Side-chain changes at a nanobody interface with an EndoU domain

A loop proline, with a lysine beside it, marked the modelled nanobody site on the EndoU domain-containing protein of Aneurinibacillus migulanus. The site also held several histidines and many basic side chains.

The target sequence was: FFASQGTGNTRLGKLSYNYDGTWTSSGGLVYGFDRKFGNRVNHVLAHTEPNLTKANHTVFNVDKTKVLEIVDEAWMKKRQPLVNDPGTYIVPMERIVGTNSETAVRLVVKPGTNKIITAYPVVPQN

The starting nanobody (VHH) sequence was: QVQLQESGGGLVQAGGSLRLSCAASGSVDDIDFMGWYRQAPGKQREFVAISVDEETFLAGSVKGRFTISRDNAKNTVYLQMNSLEPEDTAVYYCNVLSGSSEYWGQGTQVTVSA

A model of the two together, with the target as the first chain:
Amino acid sequence: FFASQGTGNTRLGKLSYNYDGTWTSSGGLVYGFDRKFGNRVNHVLAHTEPNLTKANHTVFNVDKTKVLEIVDEAWMKKRQPLVNDPGTYIVPMERIVGTNSETAVRLVVKPGTNKIITAYPVVPQN
Amino acid sequence: QVQLQESGGGLVQAGGSLRLSCAASGSVDDIDFMGWYRQAPGKQREFVAISVDEETFLAGSVKGRFTISRDNAKNTVYLQMNSLEPEDTAVYYCNVLSGSSEYWGQGTQVTVSA
Repeated sequence: FFASQGTGNTRLGKLSYNYDGTWTSSGGLVYGFDRKFGNRVNHVLAHTEPNLTKANHTVFNVDKTKVLEIVDEAWMKKRQPLVNDPGTYIVPMERIVGTNSETAVRLVVKPGTNKIITAYPVVPQN
Repeated sequence: QVQLQESGGGLVQAGGSLRLSCAASGSVDDIDFMGWYRQAPGKQREFVAISVDEETFLAGSVKGRFTISRDNAKNTVYLQMNSLEPEDTAVYYCNVLSGSSEYWGQGTQVTVSA
């Protein structure tokens, strides 16, 4: 079994591979297996490319080798989840992180856990 | 894209039951989670339940009274609402994560009379 840290980290934000096939970030965010994308890492990385077929799709403004670092930074900076949406965090990043000038990251986890569902740039309103 | 059709809302007396359905169509091959939110008059939309990776999560206010289930073959999520209270009165919205985008239904009204 490999924990992926032998001599190197993954290129995708220094994730550690777990025995159960999941990946854990330095900040403790867990990326699980996803039959459609292979894993939740690939799900998050979909926000590095435009998708003209989806009206609400946002794109991180960095190349994909840096996206998971931004997501892990957001996880470490998070405070309380939304009062009315306990699986969701809106995390101000104090800089532009999305291609439409978004300055926050929306993190969605399984409620009450550190298991990510998705993350993408958002405008910090509402 | 993904289109969502909610049904099953209506008027019911306190203590009654309703079952909501939400069927997803369109580009449904990568639906990840399906769930329910609600918005009462004058309040912000709030989480009710989600079904993801064969797990379910419910808001504390509805736990023990509501059950969420999902039929992946039909891309349909259900919310069984029992022991309804007037405080459950709201527009209930289906919420779906598909690929990298979230989708919302138009909502179905649930009204619980005392």

Structures and outcomes alike came from computational prediction, not from an assay. Numbering ran sequentially along each chain rather than by an antibody scheme. Every change was made in the binder, and each candidate was built on and compared with the incumbent, the best design so far.

The first candidate, F57S in CDR2, had a far lower predicted affinity than the starting design. Binder F57 had rested against target K110 and P111, whereas with serine the complex could not be placed reliably. The small hydroxyl side chain presumably could not replace the ring's nonpolar surface.

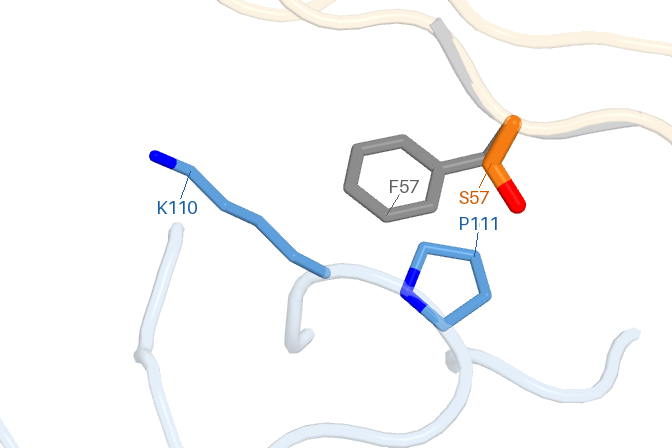
F57S is overlaid on the earlier pose, with the old side chain gray, the new one orange and target K110 and P111 blue. Here and below, any dashes link polar atoms that lie close in one sampled model; the description keeps to bonds found in a majority of the models.

With D30M+D32Y in CDR1, the target was predicted to be engaged far worse than by the incumbent. Binder D30 had lain against target K36, and binder D32 near the like charge of target D34. No dependable pose emerged. Removing acids from a largely basic neighbourhood may have outweighed any relief of repulsion, although neither change was isolated.

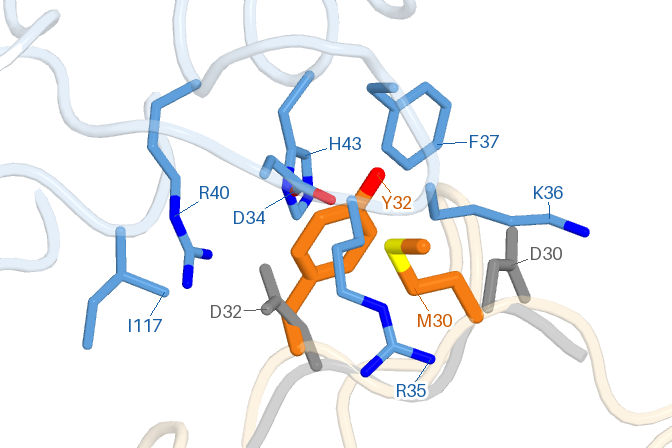
D30M+D32Y is overlaid on the earlier pose near target D34, R35, K36 and R40.

In silico, the affinity of F33L+F57G declined sharply. Binder F33 in CDR1 had contacted target I117, while binder F57 had covered target K110 and P111. With both rings gone, the binding geometry was uncertain, and the loss could not be apportioned between them.

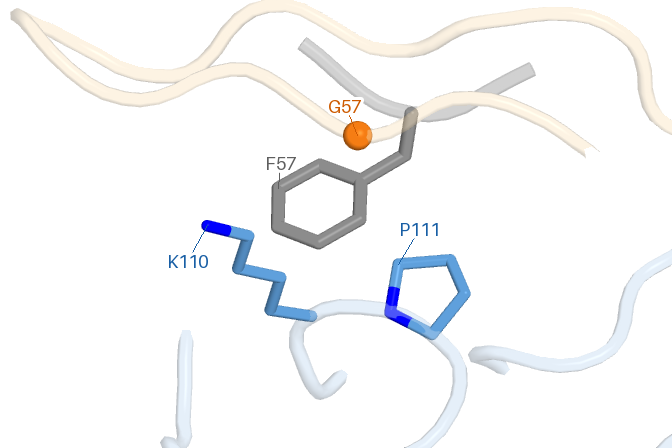
F57G is shown with target K110 and P111.

For F57V, binding was expected to be far weaker than the incumbent's. No reliable arrangement replaced the ring's contacts with target K110 and P111. Hydrophobicity alone therefore seemed insufficient, perhaps because short, branched valine lacked the ring's reach and flat face.

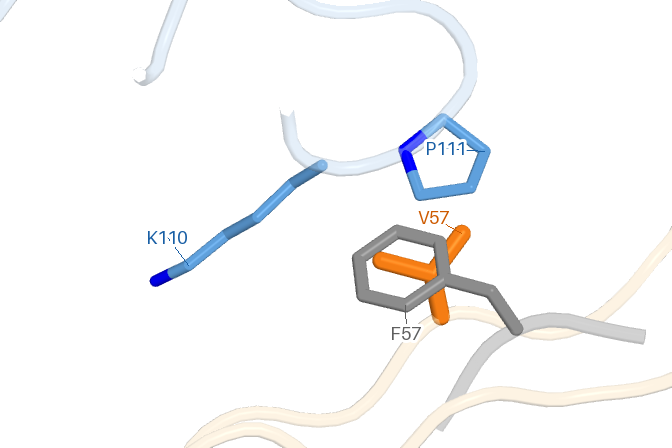
F57V is shown beside target K110 and P111.

Set against the incumbent, I50E in CDR2 was computed to be far worse. Binder I50 had pressed against target P111, and the glutamate variant had no trustworthy pose. A carboxylate was probably costly to bury against proline, which offered it no hydrogen-bond donor.

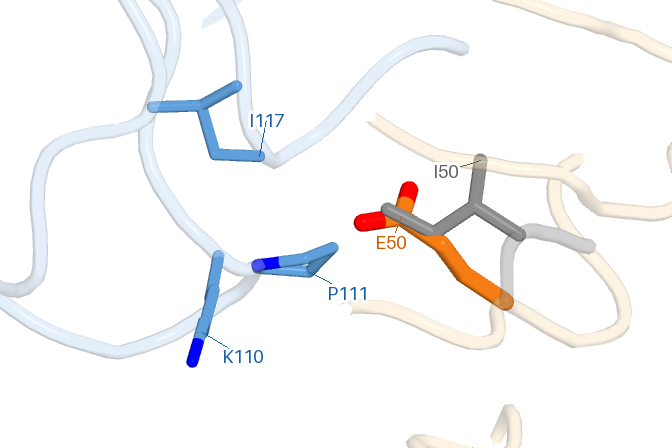
I50E is shown with target K110, P111 and I117.

F57Y had a higher predicted affinity than the incumbent and was carried forward. Tyrosine kept the ring's contacts with target K110 and P111, while binder framework residue Q44 lost a hydrogen bond to target N84. The retained ring plausibly explained why tyrosine was tolerated, but the contacts did not explain the gain.

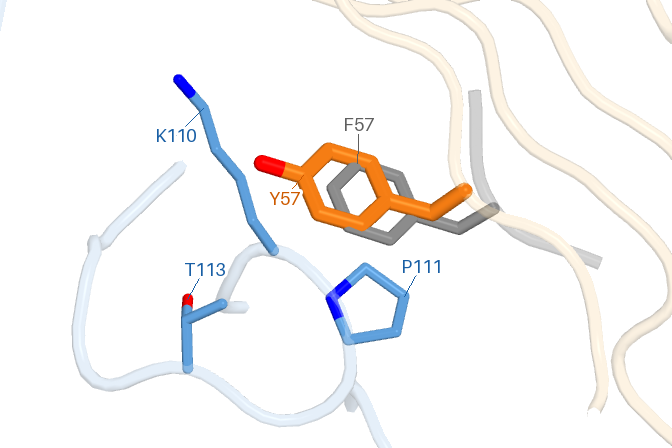
F57Y is shown with target K110, P111 and T113.

With L97Q in CDR3, modelled engagement was about as good as the incumbent's, and the change was not kept. Leucine had only grazed target H43 and I117, whereas glutamine hydrogen-bonded to target R106 and Y120. Among other shifts, binder D32 lost a salt bridge to target R40 and binder G99 a backbone hydrogen bond to target H43, so gains and losses may have cancelled.

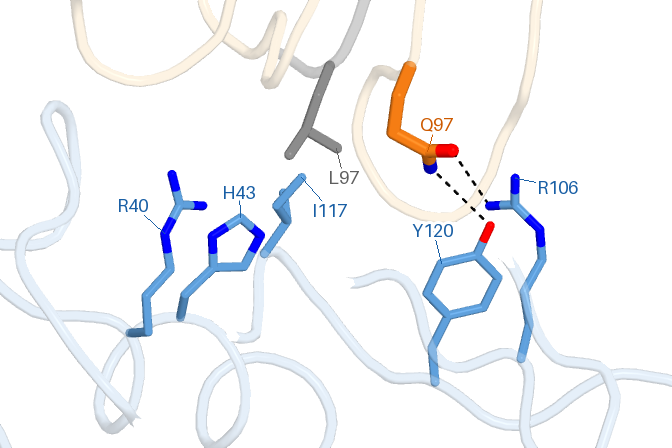
L97Q is shown with target H43, R106, I117 and Y120.

In silico, the affinity of S98E in CDR3 was on par with that of the incumbent, which stayed. A glancing contact with target K54 became a salt bridge, and target H43 hydrogen-bonded to binder D32 instead of binder G99. The new ion pair perhaps only repaid the cost of shedding water.

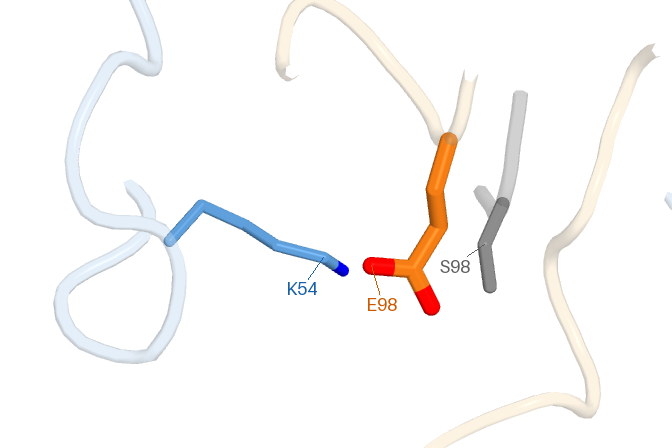
S98E is shown with target K54.

For Y57F+S101T, binding was expected to roughly match the incumbent's, and neither change was retained. Binder F57 still met target K110 and P111. In CDR3, binder S101 had brushed target K54 and H57, whereas threonine lay against target N56 and hydrogen-bonded to its backbone. This might have offset the return to phenylalanine, but S101T was not examined alone.

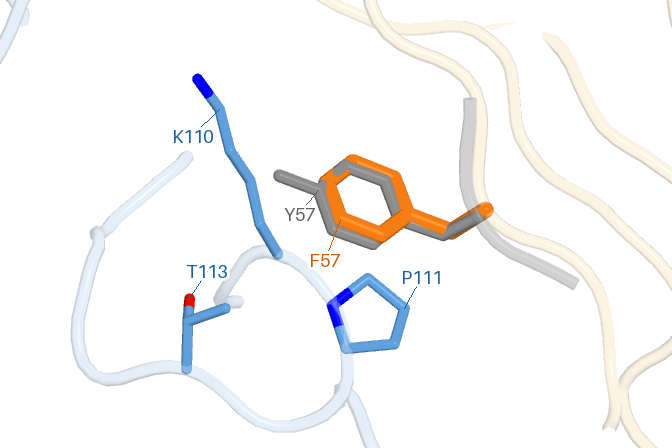
Y57F is shown with target K110, P111 and T113.

The computed comparison put S98Q about level with the incumbent, which remained. Like serine, glutamine scarcely reached target K54. Elsewhere, contacts were traded without evident benefit: binder E54 gained a salt bridge to target R35, for example, while binder S100 lost its packing against target H47.

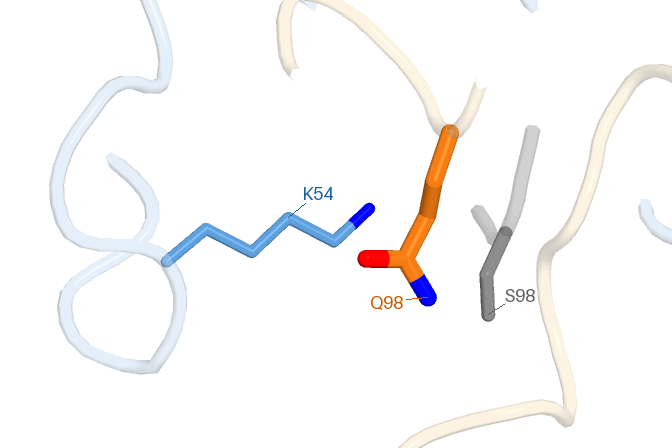
S98Q is shown beside target K54.

Y57N had a far lower predicted affinity than the incumbent. Tyrosine's contacts with target K110 and P111 gave way to an uncertain pose. Together with the serine and valine results, this suggested that the position needed an aromatic ring, for which polarity was no substitute.

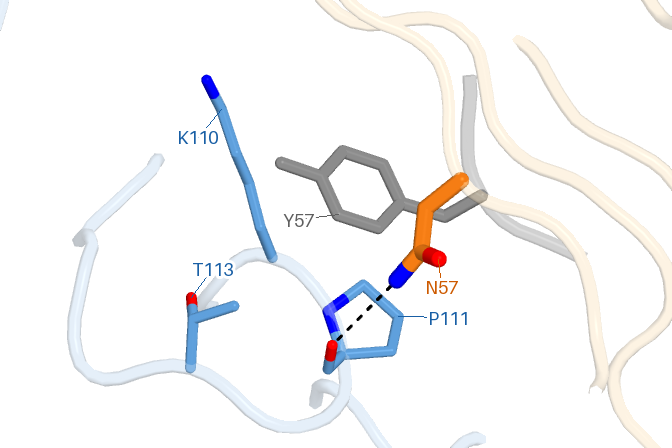
Y57N is shown with target K110, P111 and T113.

With D32P+F33H in place, modelled engagement was far worse than the incumbent's. Binder D32 had paired with target R40 and binder F33 had leaned on target I117, but the variant could not be positioned with confidence. Lost charge, a constrained CDR1 backbone and a more polar ring were all possible causes.

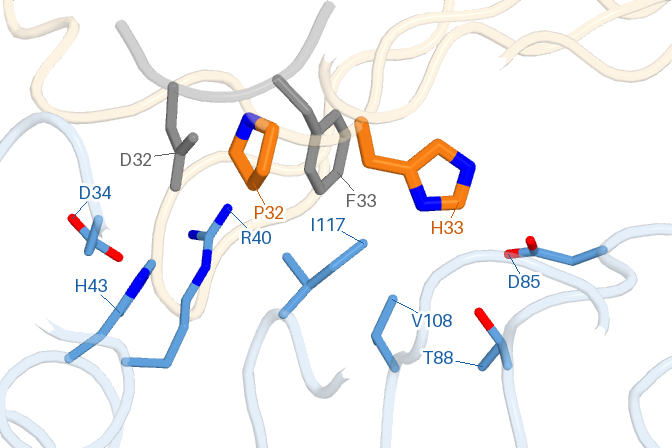
D32P+F33H is shown with target D34, R40, V108 and I117.

In silico, the affinity of S98E+S100T improved greatly, and both changes joined F57Y in the incumbent. Binder E98 again formed a salt bridge with target K54. Binder T100 kept serine's contact with target H47 and hydrogen bond to target H57, and added packing against target F37 and H57. Binder D29 and D30 gained salt bridges to target K36 and R35 respectively, and binder E102 a backbone hydrogen bond to target N56. Because S98E alone had been neutral, the gain pointed to S100T, by itself or together with S98E. Threonine's extra methyl group plausibly filled space among the target's rings while its hydroxyl preserved the hydrogen bond.

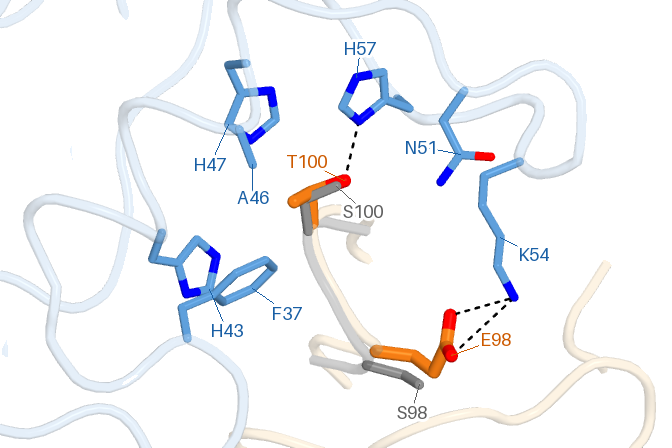
S98E+S100T is shown with target F37, H47, K54 and H57.

For Y57F+Y103N, binding was expected to be weaker than the new incumbent's. Binder F57 stayed against target K110 and P111. In CDR3, binder Y103 had skimmed target K54 and N56, whereas asparagine made no lasting contact. The newly gained CDR1 salt bridges disappeared, with binder D30 turning to target K36. The decline fitted the earlier preference for tyrosine at binder position 57, but either change could have contributed.

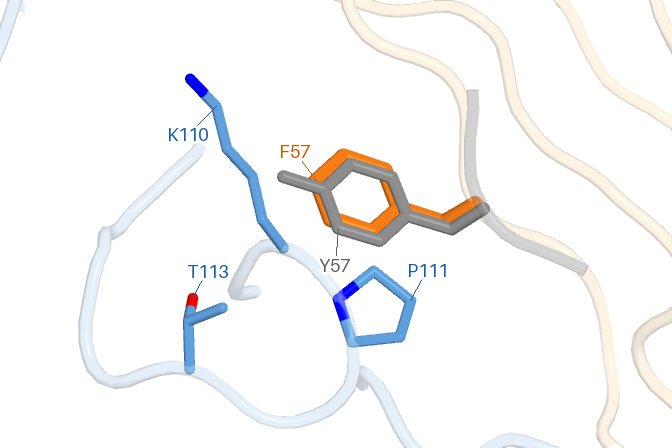
Y57F is shown beside target K110, P111 and T113.

Against the incumbent, D32H+T100S was computed to be far worse. Binder H32 only grazed target R40, with which aspartate had formed a salt bridge. Binder S100 made marginal contact with target H47 and H57, losing threonine's packing and hydrogen bond. Both patches had loosened, so neither change could be blamed alone.

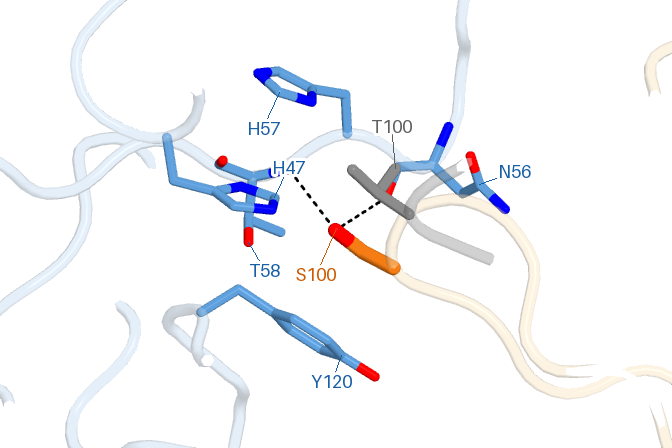
T100S is shown near target H47, N56 and H57, with the old binder overlaid on the new pose.

D32R had a far lower predicted affinity than the incumbent. It removed the acid that had paired with target R40, and no reliable pose remained. Although arginine might have complemented target D34, its bulk or its repulsion from target R40 apparently mattered more.

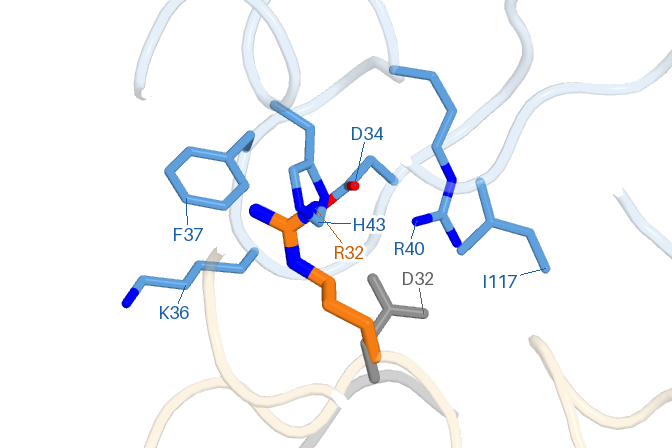
D32R is overlaid on the earlier pose near target D34, K36 and R40.

The best design overall carried F57Y+S98E+S100T. It had a confidently modelled interface and was predicted to bind far better than the starting nanobody.

Its sequence was: QVQLQESGGGLVQAGGSLRLSCAASGSVDDIDFMGWYRQAPGKQREFVAISVDEETYLAGSVKGRFTISRDNAKNTVYLQMNSLEPEDTAVYYCNVLEGTSEYWGQGTQVTVSA

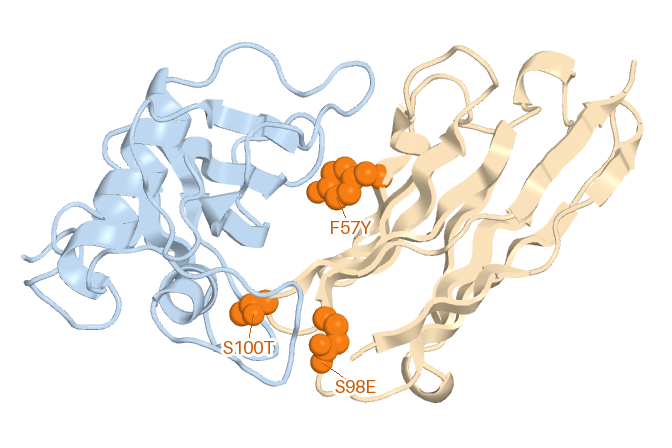
The final complex is shown with the target pale blue, the binder pale orange and the side chains of F57Y+S98E+S100T as orange spheres.

Taken together, the predictions favored an aromatic ring at binder position 57, preferably tyrosine, against target K110 and P111, with nonpolar binder I50 alongside. They favored threonine at binder position 100, among target F37, H47 and H57, at least when binder E98 faced target K54. They also favored aspartate at binder position 32 opposite target R40, despite the nearby target acid. Binder F33 on target I117 and the salt bridges from binder D53 and E55 to target K110 and from binder E102 to target R106 supported the modelled interface, though none was probed alone. The predictions disfavored small or nonaromatic side chains at binder position 57, an acid at 50 and charge reversal at 32, and they did not reward added polar contacts at 97 or 98 on their own.